# Side-chain requirements for a minibinder against a Fromanvirus helix-turn-helix protein

The starting design is a 76-residue minibinder that lays its second and third helices against a helix-turn-helix DNA-binding domain protein from Fromanvirus. Every structure and effect described here is a computational prediction, with no binding measurements behind it.

Target sequence: MTAMLDVRPRARSTDPEASHDAAARLSTADTHCRALLEAFAVVAPEALTDVEAAELIGMDRVEAGRRGADLRAKGLIRWVLDRESGKPVRRYMESTGRRCGISKVTEQGLAFLAS

Starting design: MTLMEEVKELLKKSELADDDKENFLDDLEHLEKEIKNAKSEEAKAKYAKEFTEIAEKMISLLKEIIEEEEEAEAAQ

Folding the sequences together gives this model.
Amino acid sequence: MTAMLDVRPRARSTDPEASHDAAARLSTADTHCRALLEAFAVVAPEALTDVEAAELIGMDRVEAGRRGADLRAKGLIRWVLDRESGKPVRRYMESTGRRCGISKVTEQGLAFLAS
Amino acid sequence: MTLMEEVKELLKKSELADDDKENFLDDLEHLEKEIKNAKSEEAKAKYAKEFTEIAEKMISLLKEIIEEEEEAEAAQ
Repeated sequence: MTAMLDVRPRARSTDPEASHDAAARLSTADTHCRALLEAFAVVAPEALTDVEAAELIGMDRVEAGRRGADLRAKGLIRWVLDRESGKPVRRYMESTGRRCGISKVTEQGLAFLAS
Repeated sequence: MTLMEEVKELLKKSELADDDKENFLDDLEHLEKEIKNAKSEEAKAKYAKEFTEIAEKMISLLKEIIEEEEEAEAAQ
């Protein structure tokens, strides 16, 4: 058991059915964020696209993009930025036929996983 | 309103960082190009189906982001 979930559901709105659905989404999001963060940590110091990380853990790629945004906002992973443009370095992906930005786990992300 | 227009509207409304907004759009823009360039009706239908599925998932997740942002604001 991790300390990711408080002792009560987040069902504190006036609509119990809606509150339970929200709590279920938050619990799923936390689980997916941790799994995705672990994928980035496993390959450190190498970088991955969100799609590559999703493939490693069997996550839907749209979900991985959503969770990756959370991880970046929290500073647990970061874009690898092109020095000249300031934009994410992109990697061509044979599996999708498109270029995707790459990220690396941060020291904060590694510390989070160790706690 | 098209699915792409709806995704763009939800992205604009969200507080996601610009590079993350662009990351979402890259996926759909690529699929739009594949549909336009498809060499057969079968390939075109395949990419159009994928576009729809992806766009609908994004819309659902973006609405959740906006709800989370509204809930976080209310909790302050």

Binder helix 2 runs from the target's Trp79 and Pro88 to its Thr96–Arg98 segment, pairing acidic side chains with Arg61, Arg72, Lys87, Arg90 and Arg98. Helix 3 covers target Val62 and Arg66 and reaches Arg25. Each design is made from, and compared with, the current lead, initially this starting design. All substitutions are in the binder.

## The two binding helices and the loop before them

The design combining p.Asp19Gly and p.Asp26Leu is a poorer predicted binder. Asp19 lies against target Trp79 and Pro88 and pairs with Lys87, whereas glycine only grazes Trp79. Leu26 still meets target Arg90 but cannot form the aspartate's salt bridge. Either loss could be responsible.

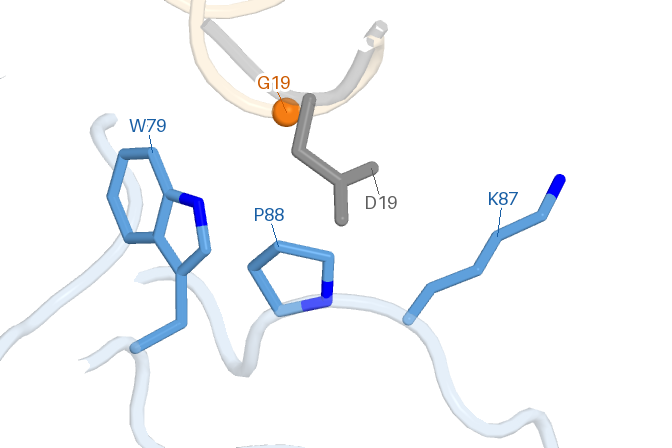
Close-up of p.Asp19Gly with target Trp79, Lys87 and Pro88, showing the old side chain in gray, the new in orange and target residues in blue. These views use one predicted model apiece and draw its polar contacts as dashes; the text counts only contacts that most of the models share.

With p.Ile54Phe, in helix 3, predicted binding is much weaker. Both side chains rest on target Val62, but the variant loses binder Phe24's contact with target Arg66 and the salt bridges to target Lys87 and Arg90. The larger ring may disturb the seating of helix 2.

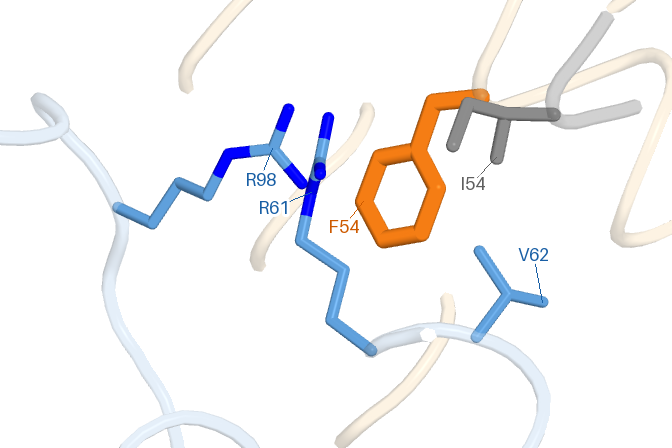
p.Ile54Phe beside target Arg61, Val62 and Arg98.

The p.Asp20Asn design is a far poorer predicted binder. Asp20 sits against target Ala69 and forms a salt bridge with Arg72, while the variant cannot be placed reliably on the target. Asparagine has nearly the same shape, which suggests that the charge matters.

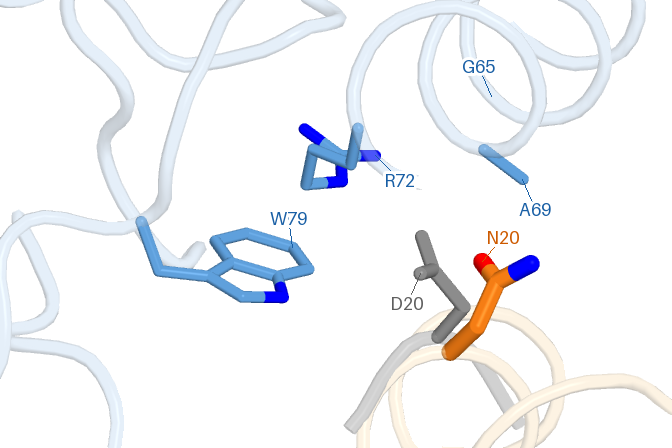
The p.Asp20Asn variant laid onto the earlier pose, with target Gly65, Ala69, Arg72 and Trp79.

In the loop before helix 2, p.Leu16Ile weakens predicted binding. Leucine brushes target Ala69, and isoleucine makes no consistent contact. So small a change explains little, although branching nearer the backbone might alter the loop.

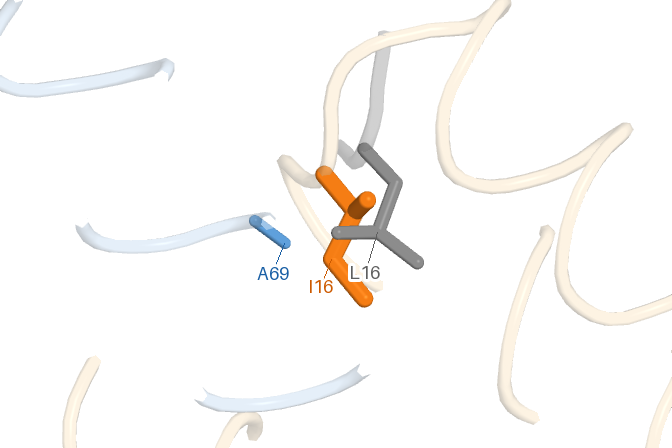
p.Leu16Ile near target Ala69.

A design carrying p.Glu68Trp is predicted to bind much more weakly. The glutamate's salt bridge to target Arg66 gives way to glancing contacts with Ala29, Arg66 and Arg67. The binder also moves, and its Glu22 loses both salt bridges. A bulky, neutral ring appears ill suited to this basic patch.

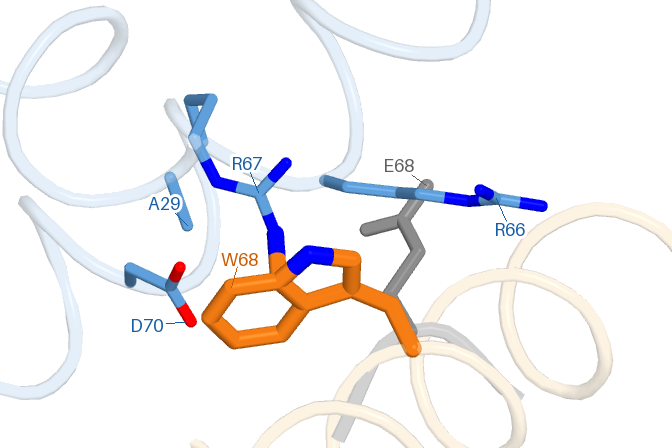
p.Glu68Trp with target Ala29, Arg66, Arg67 and Asp70, the old binder laid onto the new pose.

## Along helix 2

The charge reversal p.Asp19Lys gives a far poorer predicted binder. Where aspartate meets target Trp79, Pro88 and Lys87, the lysine variant yields no trustworthy placement. Repulsion from Lys87 and nearby Arg90 is a plausible cause.

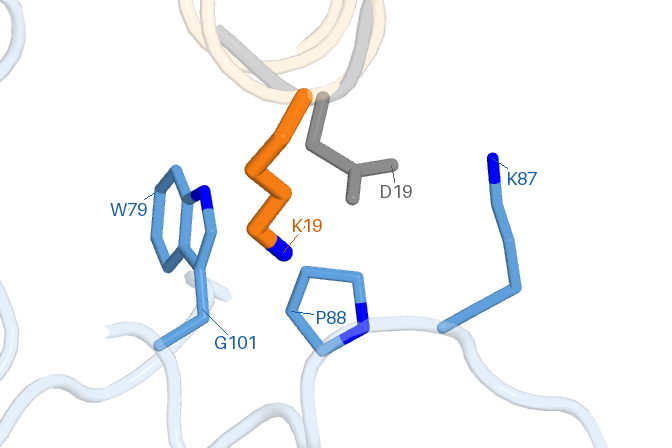
The p.Asp19Lys variant laid onto the earlier pose, with target Trp79, Lys87, Pro88 and Gly101.

Further along the helix, p.His30Leu is predicted to bind more weakly. Histidine donates or accepts a hydrogen bond at the backbone of target Thr96 and lies against Gly97 and Arg98. Leucine keeps only the Arg98 contact, so the position probably benefits from a polar group.

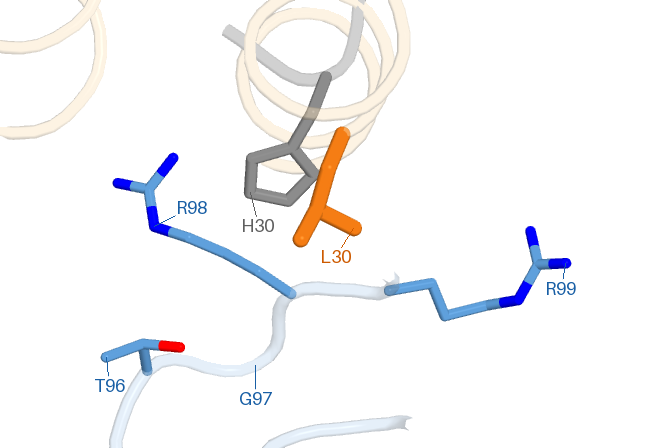
p.His30Leu against target Thr96, Gly97, Arg98 and Arg99.

The p.Asp26Gly design is a poorer predicted binder. The salt bridge to target Arg90 disappears and nothing replaces it. Glycine's low helix propensity may add to the cost.

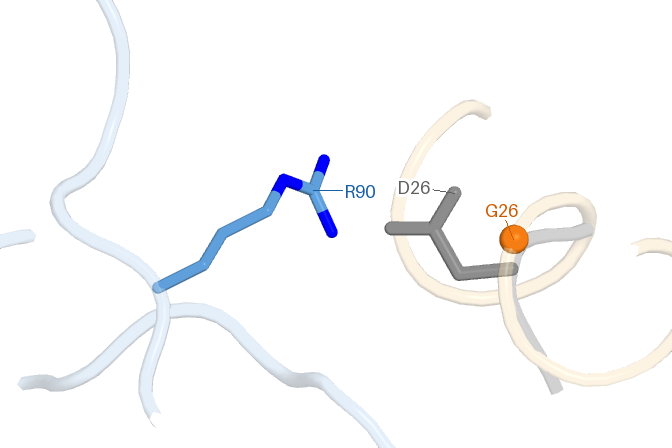
p.Asp26Gly opposite target Arg90.

Together, p.Asp19Phe and p.Glu34Lys make a better predicted binder, which becomes the current lead. Phe19 gives up the salt bridge to target Lys87 but keeps Trp79 and Pro88 and extends to Arg90 and Gly101. Lys34 skims target Thr96, where Glu34 has no lasting contact. An aromatic ring plausibly suits the tryptophan and proline surface, though this comparison cannot separate the two substitutions.

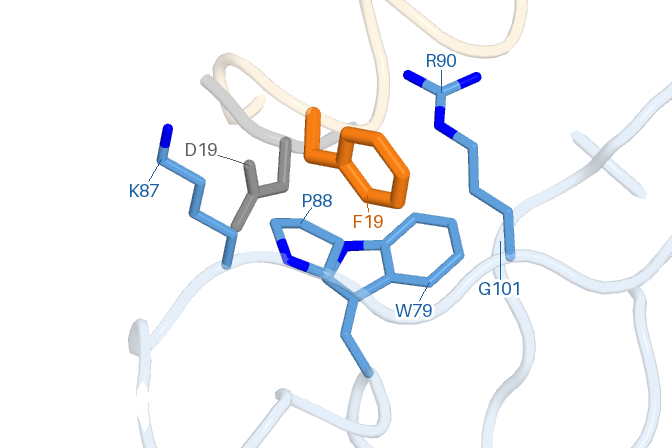
p.Asp19Phe among target Trp79, Lys87, Pro88, Arg90 and Gly101.

## Side chains facing the target's arginines

On this new background, p.Glu68Lys is predicted to bind far more weakly. In the current lead, Glu68 forms salt bridges with target Arg10, Arg25 and Arg66. With lysine the complex cannot be modelled with confidence, as might be expected of a positive charge among arginines.

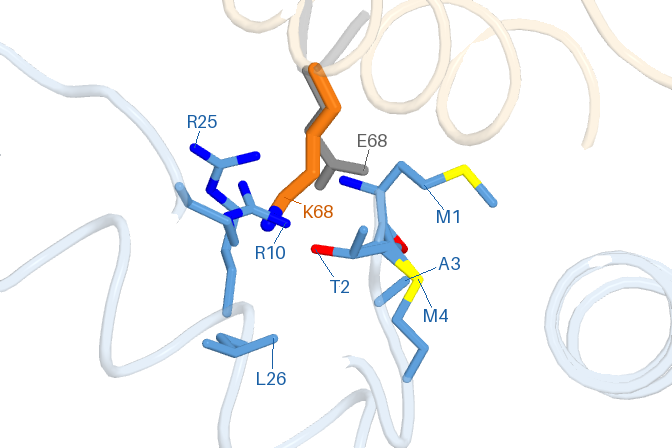
The p.Glu68Lys variant laid onto the earlier pose, with target residues including Met4, Arg10, Arg25 and Leu26.

The conservative p.Glu68Asp gives a poorer predicted binder. Aspartate holds target Arg25 but loses Arg10 and Arg66. Read alongside the tryptophan and lysine designs, this suggests a need for both negative charge and glutamate's reach.

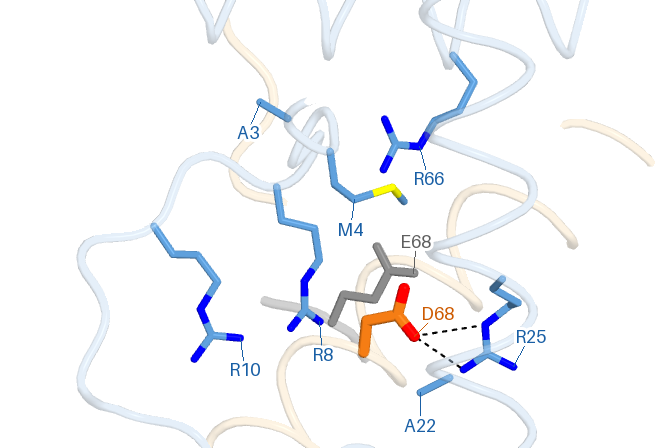
p.Glu68Asp with target residues including Arg10, Arg25 and Arg66.

Lengthening an acid in helix 2, p.Asp26Glu, makes predicted binding much weaker. Both residues pair with target Arg90, and the only loss is between binder Ile54 and target Arg61. The contacts do not account for so large an effect.

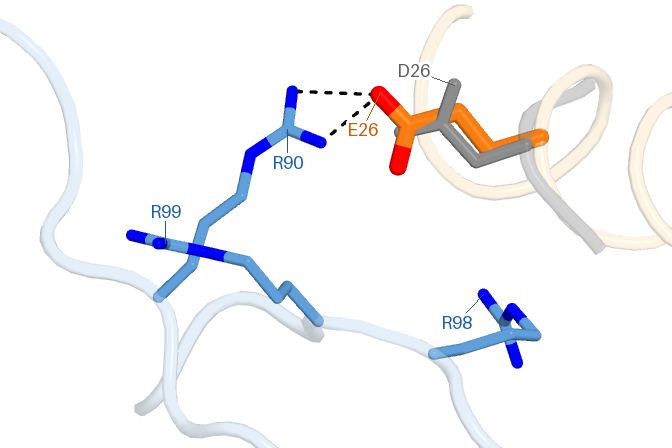
p.Asp26Glu near target Arg90, Arg98 and Arg99.

The p.Asn23Glu design is predicted to bind more tightly and takes over as the current lead. Asn23 makes a main-chain hydrogen bond to target Arg98, whereas Glu23 lies against Trp79 and hydrogen-bonds to the backbone of Gly101. Binder Phe19 trades target Arg90 and Gly101 for Lys87, and binder Glu22 releases Arg90. The longer side chain seems to reach the target's strand better, with a charge that suits the basic surroundings.

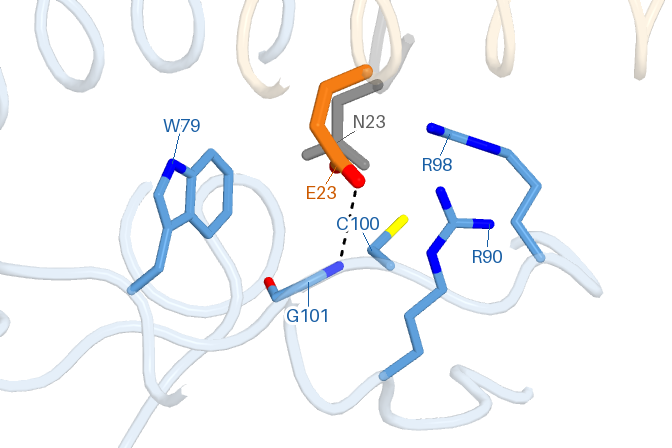
p.Asn23Glu with target Trp79, Arg90, Arg98, Cys100 and Gly101.

With p.Asp26Gln, the design is a much poorer predicted binder. Asp26, now paired with target Arg98, gives way to a neutral amide hydrogen-bonded to Arg90. Binder Phe24 also loses target Gly65, and Ile54 loses Arg61. Since glutamate and glutamine both carry large penalties, extra length may be as troublesome here as lost charge.

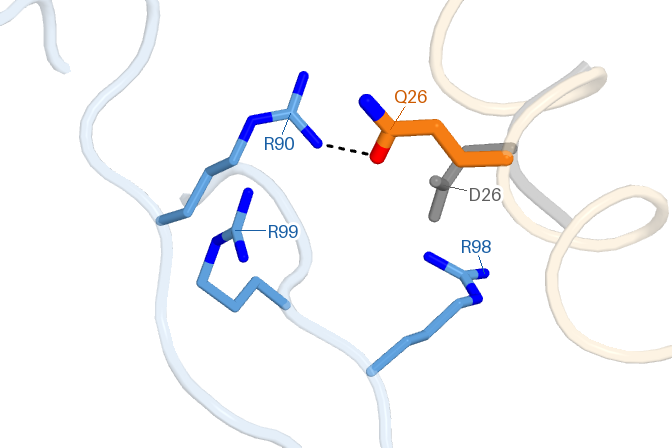
p.Asp26Gln near target Arg90, Arg98 and Arg99.

## Helix 3, on and off the interface

The p.Lys44Ala design is predicted to bind about as tightly as the current lead, which stays in place. Neither side chain engages the target consistently, in keeping with the neutral result.

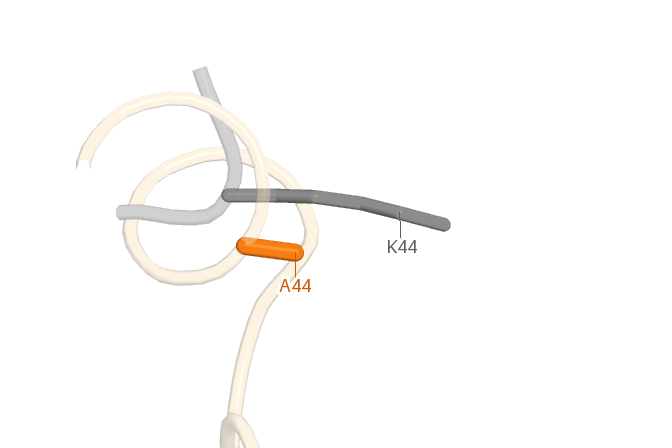
p.Lys44Ala, with no target residue close enough to be drawn.

A better predicted binder results from p.Leu61Met, and it becomes the current lead. Leucine touches target Val62 and Arg66, while methionine touches only Arg66, a contact that binder Phe24 now loses. These changes do not explain the gain, though flexible methionine may fit better along the arginine's aliphatic stem.

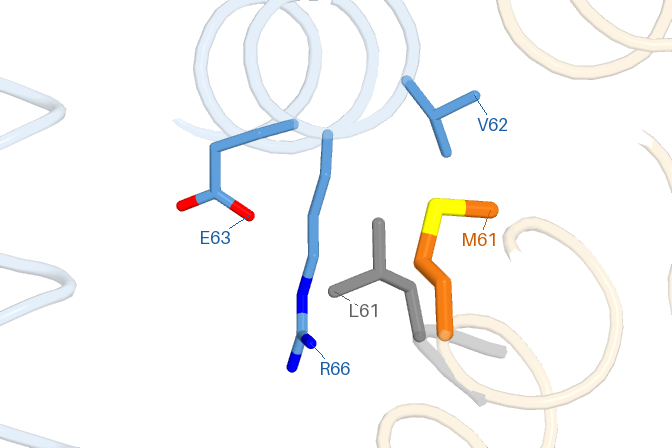
p.Leu61Met beside target Val62, Glu63 and Arg66.

## The surface around target Trp79

The design with p.Asp20Ser is predicted to bind more weakly. Serine loses the salt bridge to target Arg72 and only brushes Ala69 and Trp79. Binder Phe19 and Glu22 regain target Arg90, evidently without making up the difference. As with asparagine, the missing charge is the likely cause.

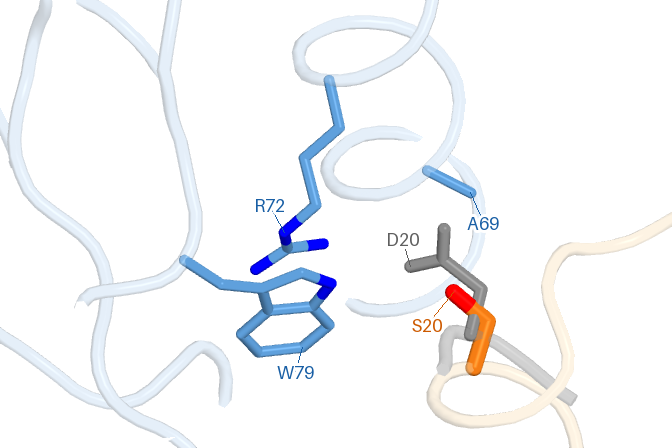
p.Asp20Ser with target Ala69, Arg72 and Trp79.

At the neighbouring position, p.Phe19Met yields a poorer predicted binder. Methionine keeps target Trp79 and Pro88 but exchanges Lys87 for Leu81, and binder Glu23 loses its main-chain hydrogen bond to target Arg98. A flat ring appears to serve this surface better than a flexible hydrophobic chain.

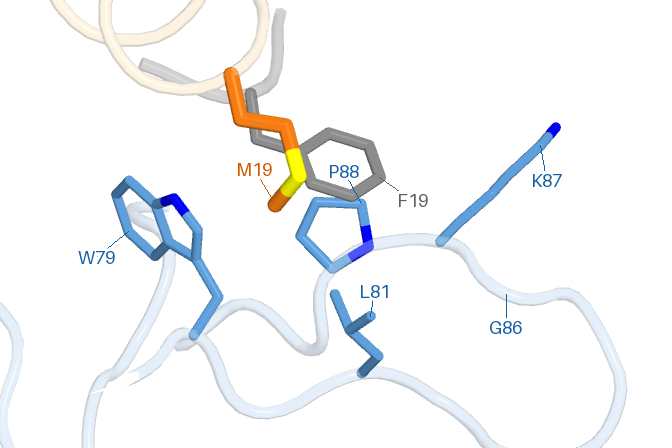
p.Phe19Met among target Trp79, Leu81, Gly86, Lys87 and Pro88.

## What the target asks of a binder

The best design overall carries p.Asp19Phe, p.Asn23Glu, p.Glu34Lys and p.Leu61Met. It is a far better predicted binder than the starting design, and its interface is modelled with confidence.

Final design: MTLMEEVKELLKKSELADFDKEEFLDDLEHLEKKIKNAKSEEAKAKYAKEFTEIAEKMISMLKEIIEEEEEAEAAQ

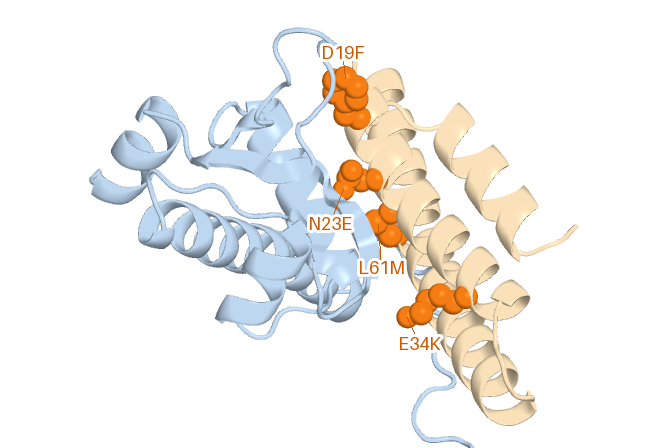
The final complex, with the target in pale blue, the binder in pale orange and side chains that differ from the start as orange spheres.

The predictions favor acidic side chains of particular lengths against this arginine-rich surface. In the final model, binder Asp20 pairs with target Arg72, Asp26 with Arg90 and Arg98, and Glu68 with Arg66. Binder Glu23 reaches target Trp79, Arg90 and the Gly101 backbone. The binder's Asp27 and Glu50 pair with target Arg61, and its Lys57 with Asp60, but these positions remain untested.

Among the uncharged binder residues, the predictions favor an aromatic ring at 19 over target Trp79 and Pro88, a hydrogen-bonding histidine at 30 by the Thr96 backbone, a compact isoleucine at 54 on Val62, and methionine at 61 along Arg66. Leucine is preferred to isoleucine at 16, position 44 tolerates alanine, and the contribution of Lys34 is unresolved.

The changes to avoid, by these predictions, are lysine at 19 or 68, bulky rings at 54 or 68, and loss of the acid at 20, 26 or 68. Keeping the charge is not enough, since both lengthening Asp26 and shortening Glu68 weaken predicted binding.